Antibody Fv variants against the flagellar protein FlbD

The target is flagellar protein FlbD from unclassified Spirochaetota.

Target sequence: MIDLTRLNDTTISINPFMIEMMEQTPDTVIQFNSGHKIVVKEKVGQIQKTVQKYFSRLIAEGIKNAKKE

Starting Fv, with each chain numbered sequentially: VH: QVQLVQSGAEVKKPGASVKVSCKASGYDFDFSSMHWVRQAPGQGLEWMGTITISFERTNYAQKFQGRVSMTRDTSTSTVYMELSSLRYEDTAVYYCARRLVLEGFVDPGHNSEHFAYWGQGTLVTVSS VL: QSVLTQPASVSGSPGQSITISCTGTSSDIGYSNYVSWYQQHPGKAPKLMIYEVSKRPSGVSSRFSGSKSGNTASLTISGLQAEDEADYYCFSIDSSSNRVFGGGTKLTVL

A model of the two together, with the target as the first chain:
């Protein structure tokens, strides 16, 4: 889960596996595979970088755990 | 197994600054957020602000605007809260708190500002 | 800023049910379901008992229940026990995103 900021300054945790698309007009709209949409303060480029880091870390942890078994 | 371990008690003079640390473990710190809440002796709880870790985005309660600064260090999984221009009224226990995060792959996301995990608290005493 | 009003104290005997009220406005308690309740024993950090008005986190006894009606949220404790003696705080987020705790209620078990 990745914590983002809604327009009303409340925190939302999103599941990056469920992100279908993002559009910045001028606020960031995230559409999930469920068809659910949210609007957040973080810019698309910032979210893309953070999502890439999240998946890279998840894969690295998976490799580490497999070597322990 | 989520743990929030805060720095020790501090005694400060009026006009000084204090920096309280909160070290997190047992979850994905880098993609999370942290809240700060204080409690003056014999009084209730008061929300101070939040920081999102990945973006270093802060949102402060109006009362603390201009006096509070929240930062983080991802290499040590630590959040810092600095309060400047201290007054006697700032004597309180300061808590870091993590909001409830629900697990699940079918949920696209959730909004929860409900503090499920708390540090042990840090007493800051402002006295001359 | 929003103010959430709680009674200063409530008391009950072991085995009884008690209710703690948290009264706000249509701009906070009446506006959203961001209502939560915290238990605090002396010298300890608060513990989340109820979130989203009526939901219990894992590990919280079913003796604790929450509800709201209009601009008032309620925490109900059934089968009162000595360890329930603590301070209780409500929390909400208003329509301007202000985060507000109630003033707290001291529960005494007689």
């Amino acid at each position: 889960m990745i914590d983002l900021t809604r327009l009303n300054d409340t925190t939302i945790s999103i599941n990056p596996f469920m992100i279908e698309m993002m559009e910045q007009t001028p606020d960031t709209v995230i559409q999930f595979n469920s068809g659910h949409k949210i609007v957040v303060k973080e810019k698309v480029g910032q979210i893309q970088k953070t999502v890439q880091k999240y998946f890279s870390r998840l894969i690295a942890e998976g490799i580490k755990n497999a070597k322990k078994e | 197994q989520v743990q929030l371990v805060q720095s020790g008690a501090e005694v400060k003079k009026p006009g000084a600054s204090v920096k309280v640390s909160c070290k997190a473990s047992g979850y994905d710190f880098d993609f999370s957020s942290m809240h700060w809440v204080r409690q003056a002796p014999g009084q209730g709880l008061e929300w101070m602000g939040t920081i999102t870790i990945s973006f270093e985005r802060t949102n402060y309660a109006q009362k603390f605007q201009g006096r509070v600064s929240m930062t983080r260090d991802t290499s040590t999984s630590t959040v810092y809260m600095e309060l400047s221009s201290l007054r006697y009224e700032d004597t309180a226990v300061y808590y870091c708190a993590r909001r409830l995060v629900l697990e699940g792959f079918v949920d696209p996301g959730h909004n929860s500002e409900h503090f499920a995990y708390w540090g042990q608290g840090t007493l800051v005493t402002v006295s001359s | 800023q929003s103010v959430l009003t709680q009674p200063a104290s409530v008391s009950g005997s072991p085995g009884q049910s008690i209710t703690i009220s948290c009264t706000g406005t249509s701009s906070d308690i009446g506006y959203s379901n961001y209502v939560s309740w915290y238990q605090q024993h002396p010298g300890k950090a608060p513990k989340l008992m109820i979130y989203e008005v009526s939901k219990r986190p894992s590990g919280v006894s079913s003796r604790f229940s929450g509800s709201k009606s209009g601009n008032t949220a309620s925490l109900t404790i059934s089968g009162l026990q000595a360890e329930d003696e603590a301070d209780y705080y409500c929390f909400s987020i208003d329509s301007s995103s202000n985060r507000v705790f109630g003033g707290g209620t001291k529960l005494t078990v007689l």

Every structure, and every gain, loss or tie in binding described here, is a computational estimate rather than a measurement.

1. Provided heavy Asp30→Trp + Phe31→Asn + Arg57→Lys are present, the predicted hold on the target loosens sharply. No reliable complex emerges. In the parent sequence, Asp30 in CDR-H1 pairs with target Lys53 and Arg57, while Phe31 rests against target Ile2, Thr50, Lys53, Tyr54 and Arg57. Heavy Arg57 pairs with target Glu42. Removing an acid and a well-surrounded ring together is plausibly costly.

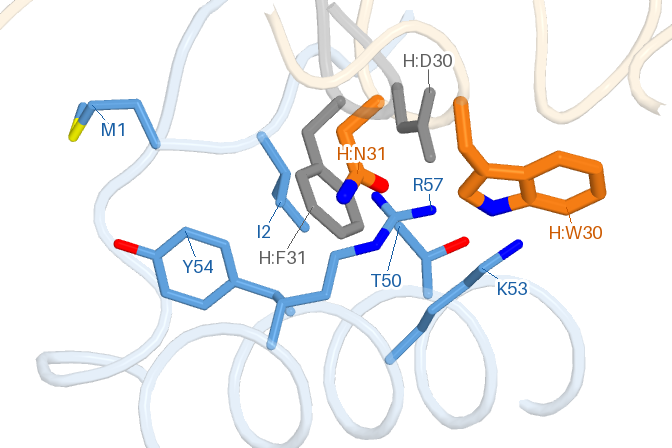
Heavy Phe31→Asn and Asp30→Trp near target Ile2, Lys53, Tyr54 and Arg57, with old side chains gray, new ones orange and target residues blue. Dashes in these pictures mark polar contacts in a single prediction; the discussion ignores those that don't recur across predictions.

2. For predicted binding, heavy Thr50→Tyr + Pro108→Met + light Arg99→Ser is very harmful. The variant has no dependable placement. Previously, Thr50 grazes target Thr11, Pro108 in CDR-H3 lies against target Phe32, and light Arg99 in CDR-L3 hydrogen-bonds to the backbone of target Asp9. Their separate effects are unresolved.

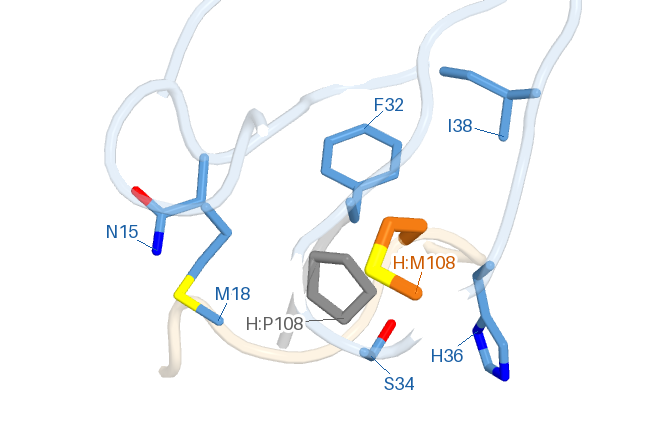
Heavy Pro108→Met near target Met18, Phe32 and His36.

3. Following heavy Arg57→Lys + Val101→Thr, predicted binding is reduced. Lys57 in CDR-H2 touches target Thr5 and Lys41 but lacks arginine's salt bridge to target Glu42, so positive charge alone seems insufficient. Thr101 gives up valine's contact with target Met1.

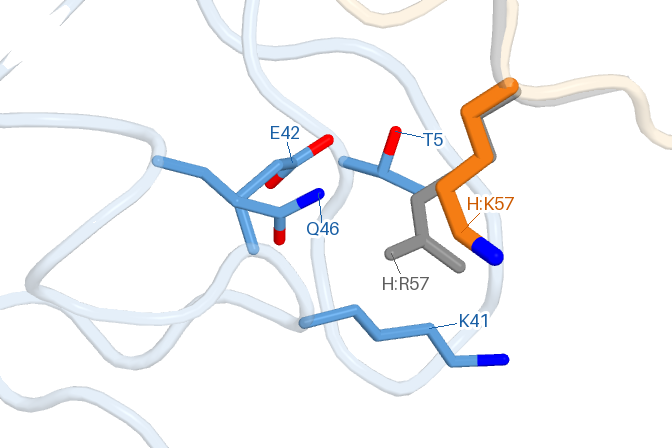
Heavy Arg57→Lys near target Thr5, Lys41 and Glu42.

4. When heavy Arg57→Lys + Val101→Ile is modeled, the complex is destabilized. Lysine again misses target Glu42, and isoleucine loses target Met1 despite being hydrophobic. New contacts, including a hydrogen bond from light Tyr34 to target Arg6, do not compensate. Arginine's longer reach may matter, though Val101 changes in both lysine pairings.

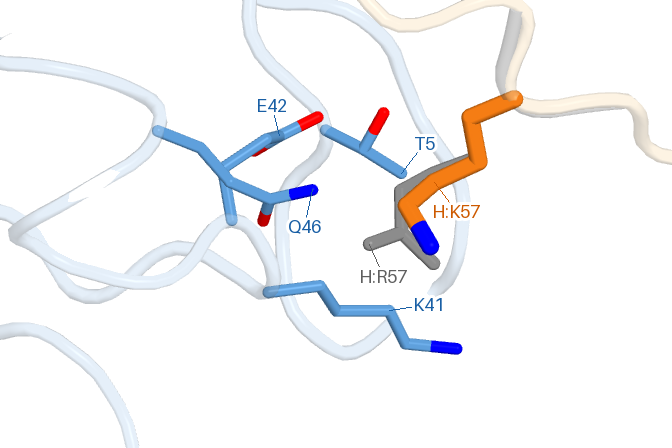
Heavy Arg57→Lys beside target Thr5 and Glu42.

5. Heavy Thr52→Val + Gly109→Ile: a predicted improvement. Gly109 has no lasting contact, whereas Ile109 nestles among target Ile12, Phe32, His36 and Ile38. Covering this largely hydrophobic strand surface is a likely benefit. Val52 also settles against target Asp3, where threonine only skimmed target Thr5, so credit may be shared. This variant becomes the parent sequence.

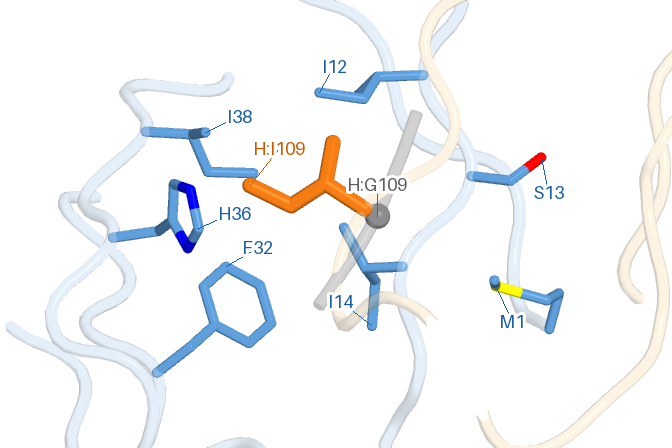
Heavy Gly109→Ile among target Ile12, Phe32, His36 and Ile38.

6. With heavy Val52→Thr + Ile109→Gln + light Arg99→Gln present, the modeled grip weakens greatly. Polar Gln109 leaves the hydrophobic patch, Thr52 only brushes the target, and light Gln99 loses the bond to target Asp9. Heavy Pro108 and His110 also lose backbone hydrogen bonds to target Asn15 and Ser13, suggesting that CDR-H3 shifts.

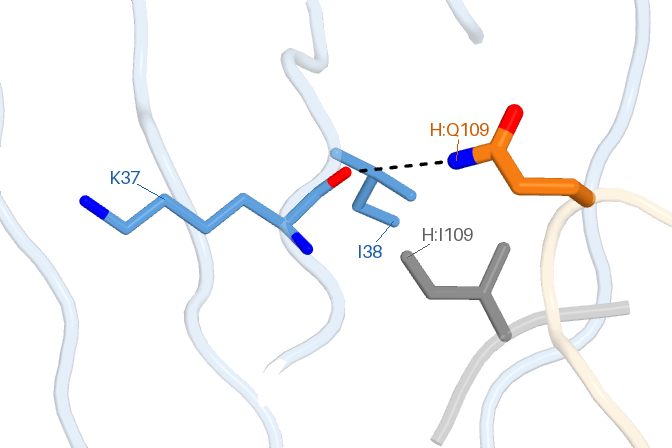
Heavy Ile109→Gln near target Lys37 and Ile38, with the earlier binder overlaid on the new pose.

7. For binding, heavy Phe55→Arg + Asn59→Asp + Glu113→Val is predicted to be severely harmful. No convincing complex forms. In the parent sequence, Phe55 covers target Leu4, Glu42, Gln46 and Thr50, while Asn59 and Glu113 hydrogen-bond to the backbones of target Asp9 and Thr11. Valine's side chain cannot make such a bond, and Asp59 could repel target Asp9.

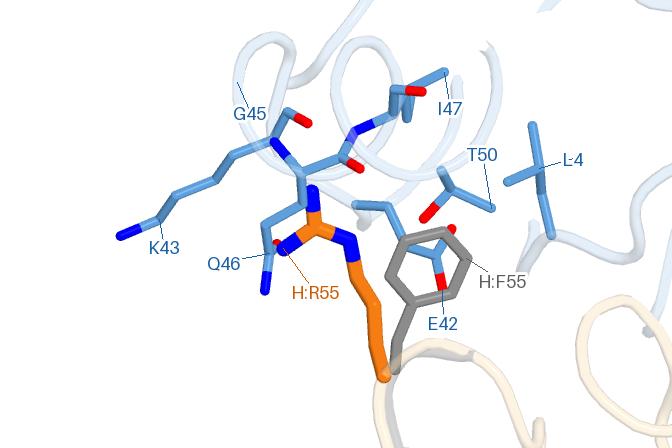
Heavy Phe55→Arg near target Leu4, Glu42, Gln46 and Thr50, overlaid on the earlier pose.

8. Following heavy His110→Tyr + Asn111→Asp, computed binding is enhanced. Tyr110 keeps the backbone pairing with target Ser13. Asp111 retains contact with target Ile12 and adds a salt bridge to target Arg6, a plausible but unisolated source of the gain. Both changes enter the parent sequence.

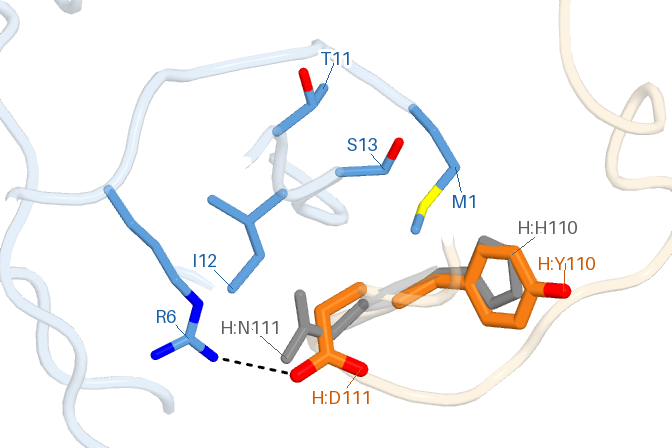
Heavy Asn111→Asp and His110→Tyr near target Arg6, Ile12 and Ser13.

9. When heavy Arg57→Ile + light Arg99→Gln is modeled, the complex is strongly destabilized. Ile57 touches target Thr5 and Glu42 but offers the acid no countercharge. Light Gln99 loses target Asp9 and Thr10, and hydrogen bonds from heavy Glu113 and light Ser97 to the nearby target backbone also disappear.

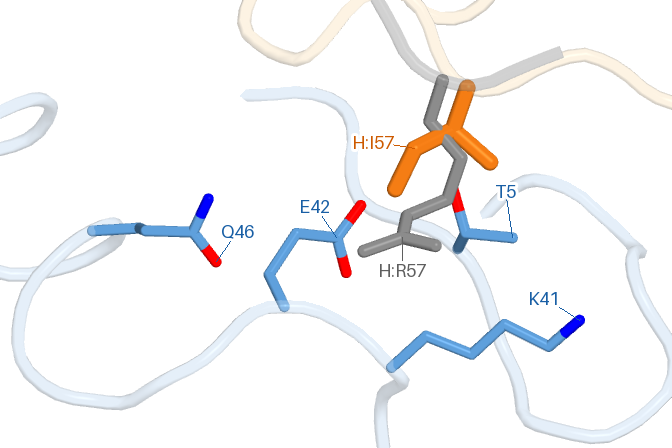
Heavy Arg57→Ile near target Thr5 and Glu42.

10. Heavy Ser33→Lys + Val106→Asn: a large predicted impairment. Lys33 keeps its backbone bond to target Asp3 but trades serine's side-chain bond for one to target Thr11. Heavy Glu113 and light Arg99 lose their bonds to the target backbone, perhaps through crowding by the long lysine. Position 106 is marginal to the interface either way.

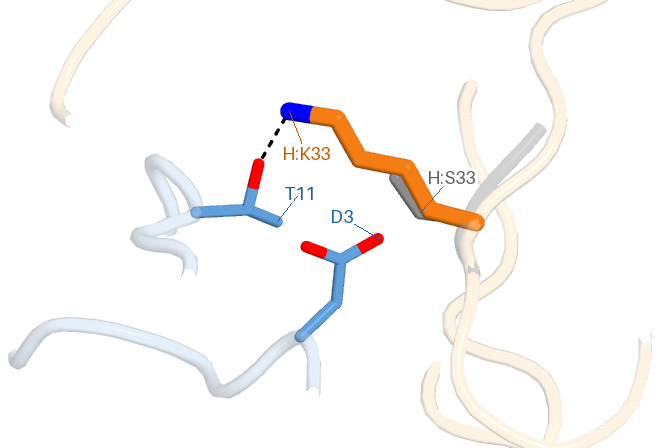
Heavy Ser33→Lys near target Asp3 and Thr11.

11. Provided heavy Arg99→Lys + Asp111→Tyr are present, the predicted hold stays about the same. Salt bridges to target Asp3 and Arg6 both vanish. Instead, Lys99 hydrogen-bonds to target Thr11 and Ser13, and Tyr111 lies against target Arg6, Ile12 and Ile38. These contacts may offset the lost charge pairs. The parent sequence is unchanged.

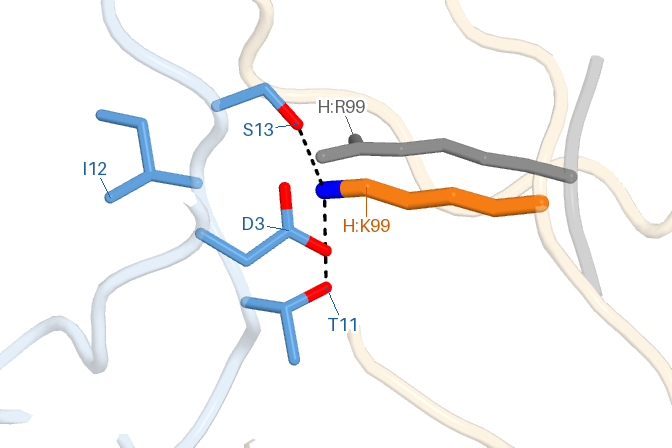
Heavy Arg99→Lys near target Asp3, Thr11 and Ser13.

12. For predicted binding, heavy Arg99→Pro + Val106→Lys + light Tyr31→Ser is beneficial. None of the new residues keeps a stable target contact, and heavy Arg99's bonds to target Asp3 and Ser13 are gone. Elsewhere, heavy Ser112 gains backbone pairing with target Thr11, and heavy Tyr110 reaches target Met1. The benefit may come indirectly from a reshaped CDR-H3. This is the new parent sequence.

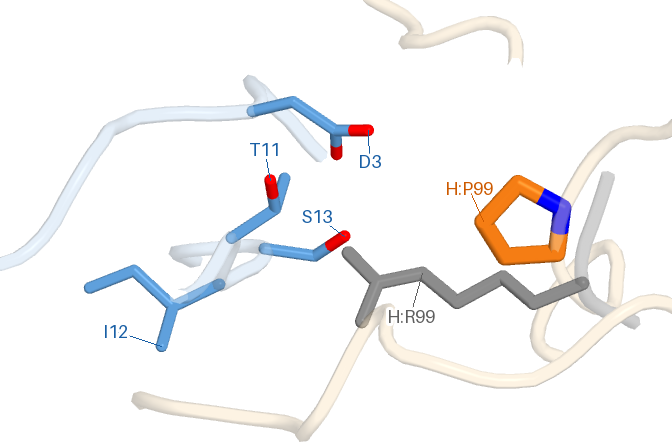
Heavy Arg99→Pro near target Asp3, Thr11 and Ser13.

13. Following heavy Tyr110→Trp + light Tyr34→Phe + light Arg99→Glu, predicted binding falls steeply. Trp110 keeps its backbone pairing with target Ser13 but loses target Met1. Phe34 lacks the hydroxyl for bonding to target Arg6. Glu99 cannot donate arginine's hydrogen bond and may be repelled by target Asp9.

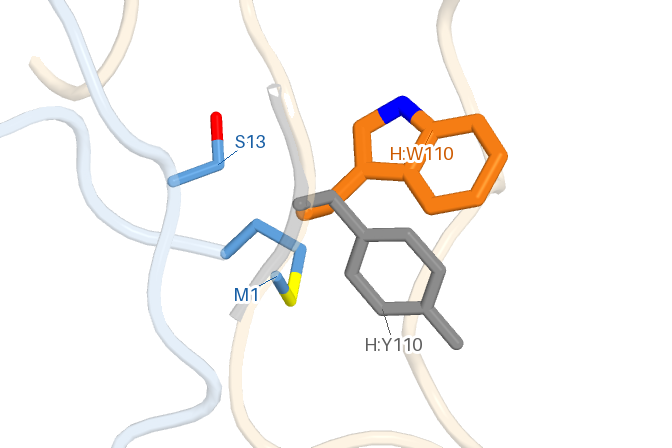
Heavy Tyr110→Trp near target Met1 and Ser13.

14. When heavy Ile109→Val + Glu113→Val + light Tyr34→Phe is modeled, the complex is much less stable. Val109 still occupies the hydrophobic patch and even adds target Ile14. The likelier costs are polar: Val113 forfeits the hydrogen bonds to target Thr11, and Phe34 loses target Arg6.

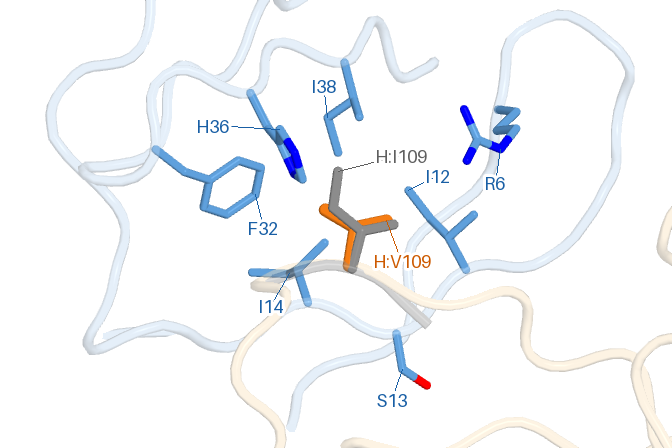
Heavy Ile109→Val among target Ile12, Ile14, Phe32 and Ile38.

15. Heavy Asp28→Tyr + light Tyr34→Lys: a predicted impairment. Tyr28 exchanges a salt bridge with target Arg57 for contact with target Leu58. Lys34 loses the hydrogen bond to target Arg6, whose positive charge is a poor match for lysine.

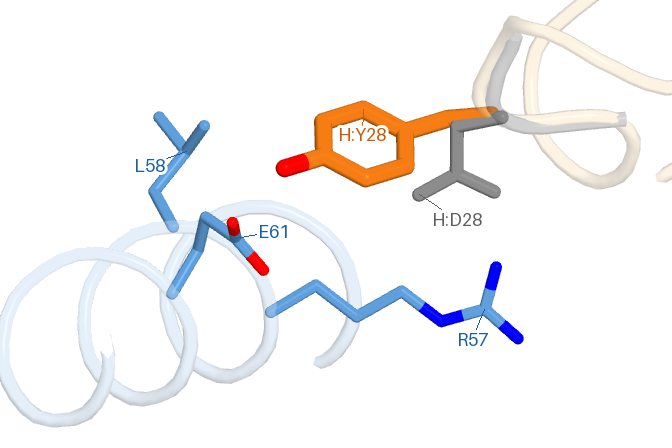
Heavy Asp28→Tyr near target Arg57, Leu58 and Glu61.

16. With heavy Ser54→Gly + Glu113→Asp present, the expected hold loosens drastically. The variant finds no trustworthy placement. Ser54 only grazes target Thr50 in the parent sequence, whereas Glu113 bonds to both the backbone and side chain of target Thr11. Aspartate may be too short, though glycine could also loosen CDR-H2.

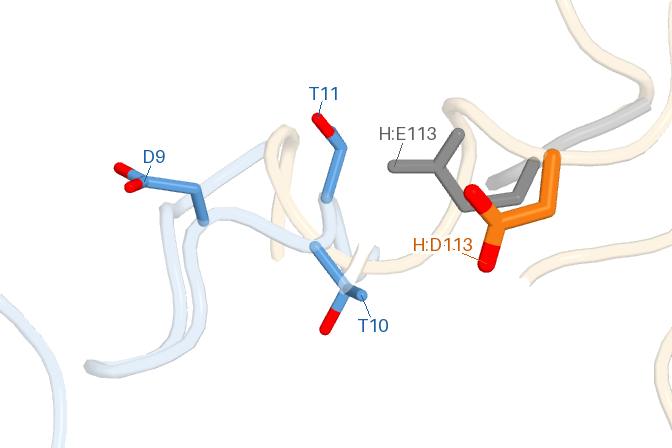
Heavy Glu113→Asp near target Asp9, Thr10 and Thr11, overlaid on the earlier pose.

17. For computed binding, heavy Ser33→Lys + Asn59→Gly + Ser112→Asn is very harmful. Lys33 again gives up the side-chain bond to target Asp3, and Gly59 loses target Asp9. Asn112 keeps a bond to target Ser13 but loses the backbone pairing with target Thr11 and contact with target Ile12. Small serines appear to fit this strand surface better.

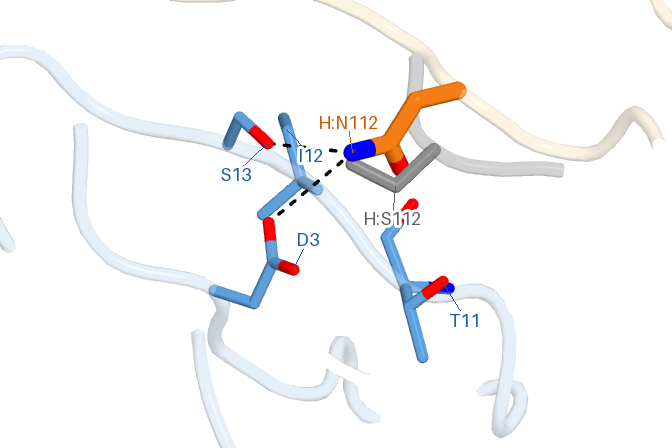
Heavy Ser112→Asn near target Thr11, Ile12 and Ser13.

Variant 12 is the best overall, with a confidently modeled interface and far better predicted binding than the starting Fv. It carries heavy Thr52→Val + Arg99→Pro + Val106→Lys + Gly109→Ile + His110→Tyr + Asn111→Asp + light Tyr31→Ser.

Final sequence: VH: QVQLVQSGAEVKKPGASVKVSCKASGYDFDFSSMHWVRQAPGQGLEWMGTIVISFERTNYAQKFQGRVSMTRDTSTSTVYMELSSLRYEDTAVYYCARPLVLEGFKDPIYDSEHFAYWGQGTLVTVSS VL: QSVLTQPASVSGSPGQSITISCTGTSSDIGSSNYVSWYQQHPGKAPKLMIYEVSKRPSGVSSRFSGSKSGNTASLTISGLQAEDEADYYCFSIDSSSNRVFGGGTKLTVL

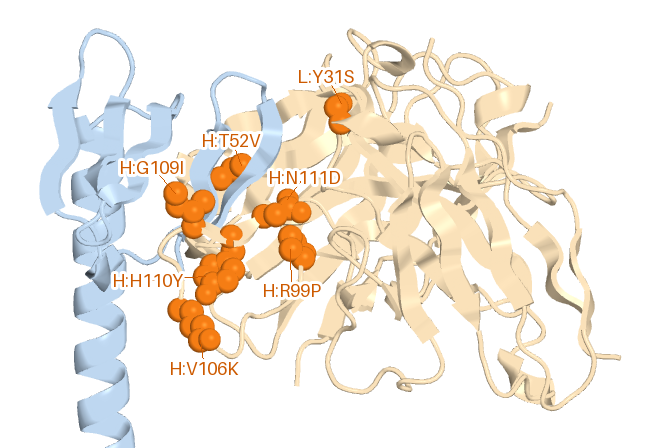
The final complex, with the target pale blue, the binder pale orange and side chains that differ from the start as orange spheres.

The predictions favor a CDR-H3 that pairs backbone to backbone with target Thr11, Ser13 and Asn15, through heavy Ser112, Tyr110 and Pro108. Beside this strand, target Ile12, Phe32 and Ile38 suit a branched hydrophobic residue at heavy 109. Aromatic rings at heavy 31 and 55 cover the surfaces around target Ile2, Leu4 and Thr50.

The favored polar partners are acids at heavy 28 and 30 for target Arg57, a small serine at heavy 33 for target Asp3, arginine at heavy 57 for target Glu42, and glutamate at heavy 113 for target Thr11. Heavy Asn59 and light Arg99 hold the backbone of target Asp9, and light Tyr34 meets target Arg6. The salt bridges from heavy 99 and 111 appear dispensable.

The models discourage a long side chain at heavy 33, a polar one at heavy 109, and replacing heavy Arg57, heavy Glu113, light Tyr34 or light Arg99, even conservatively. Every variant combines changes, so each of these preferences is an inference.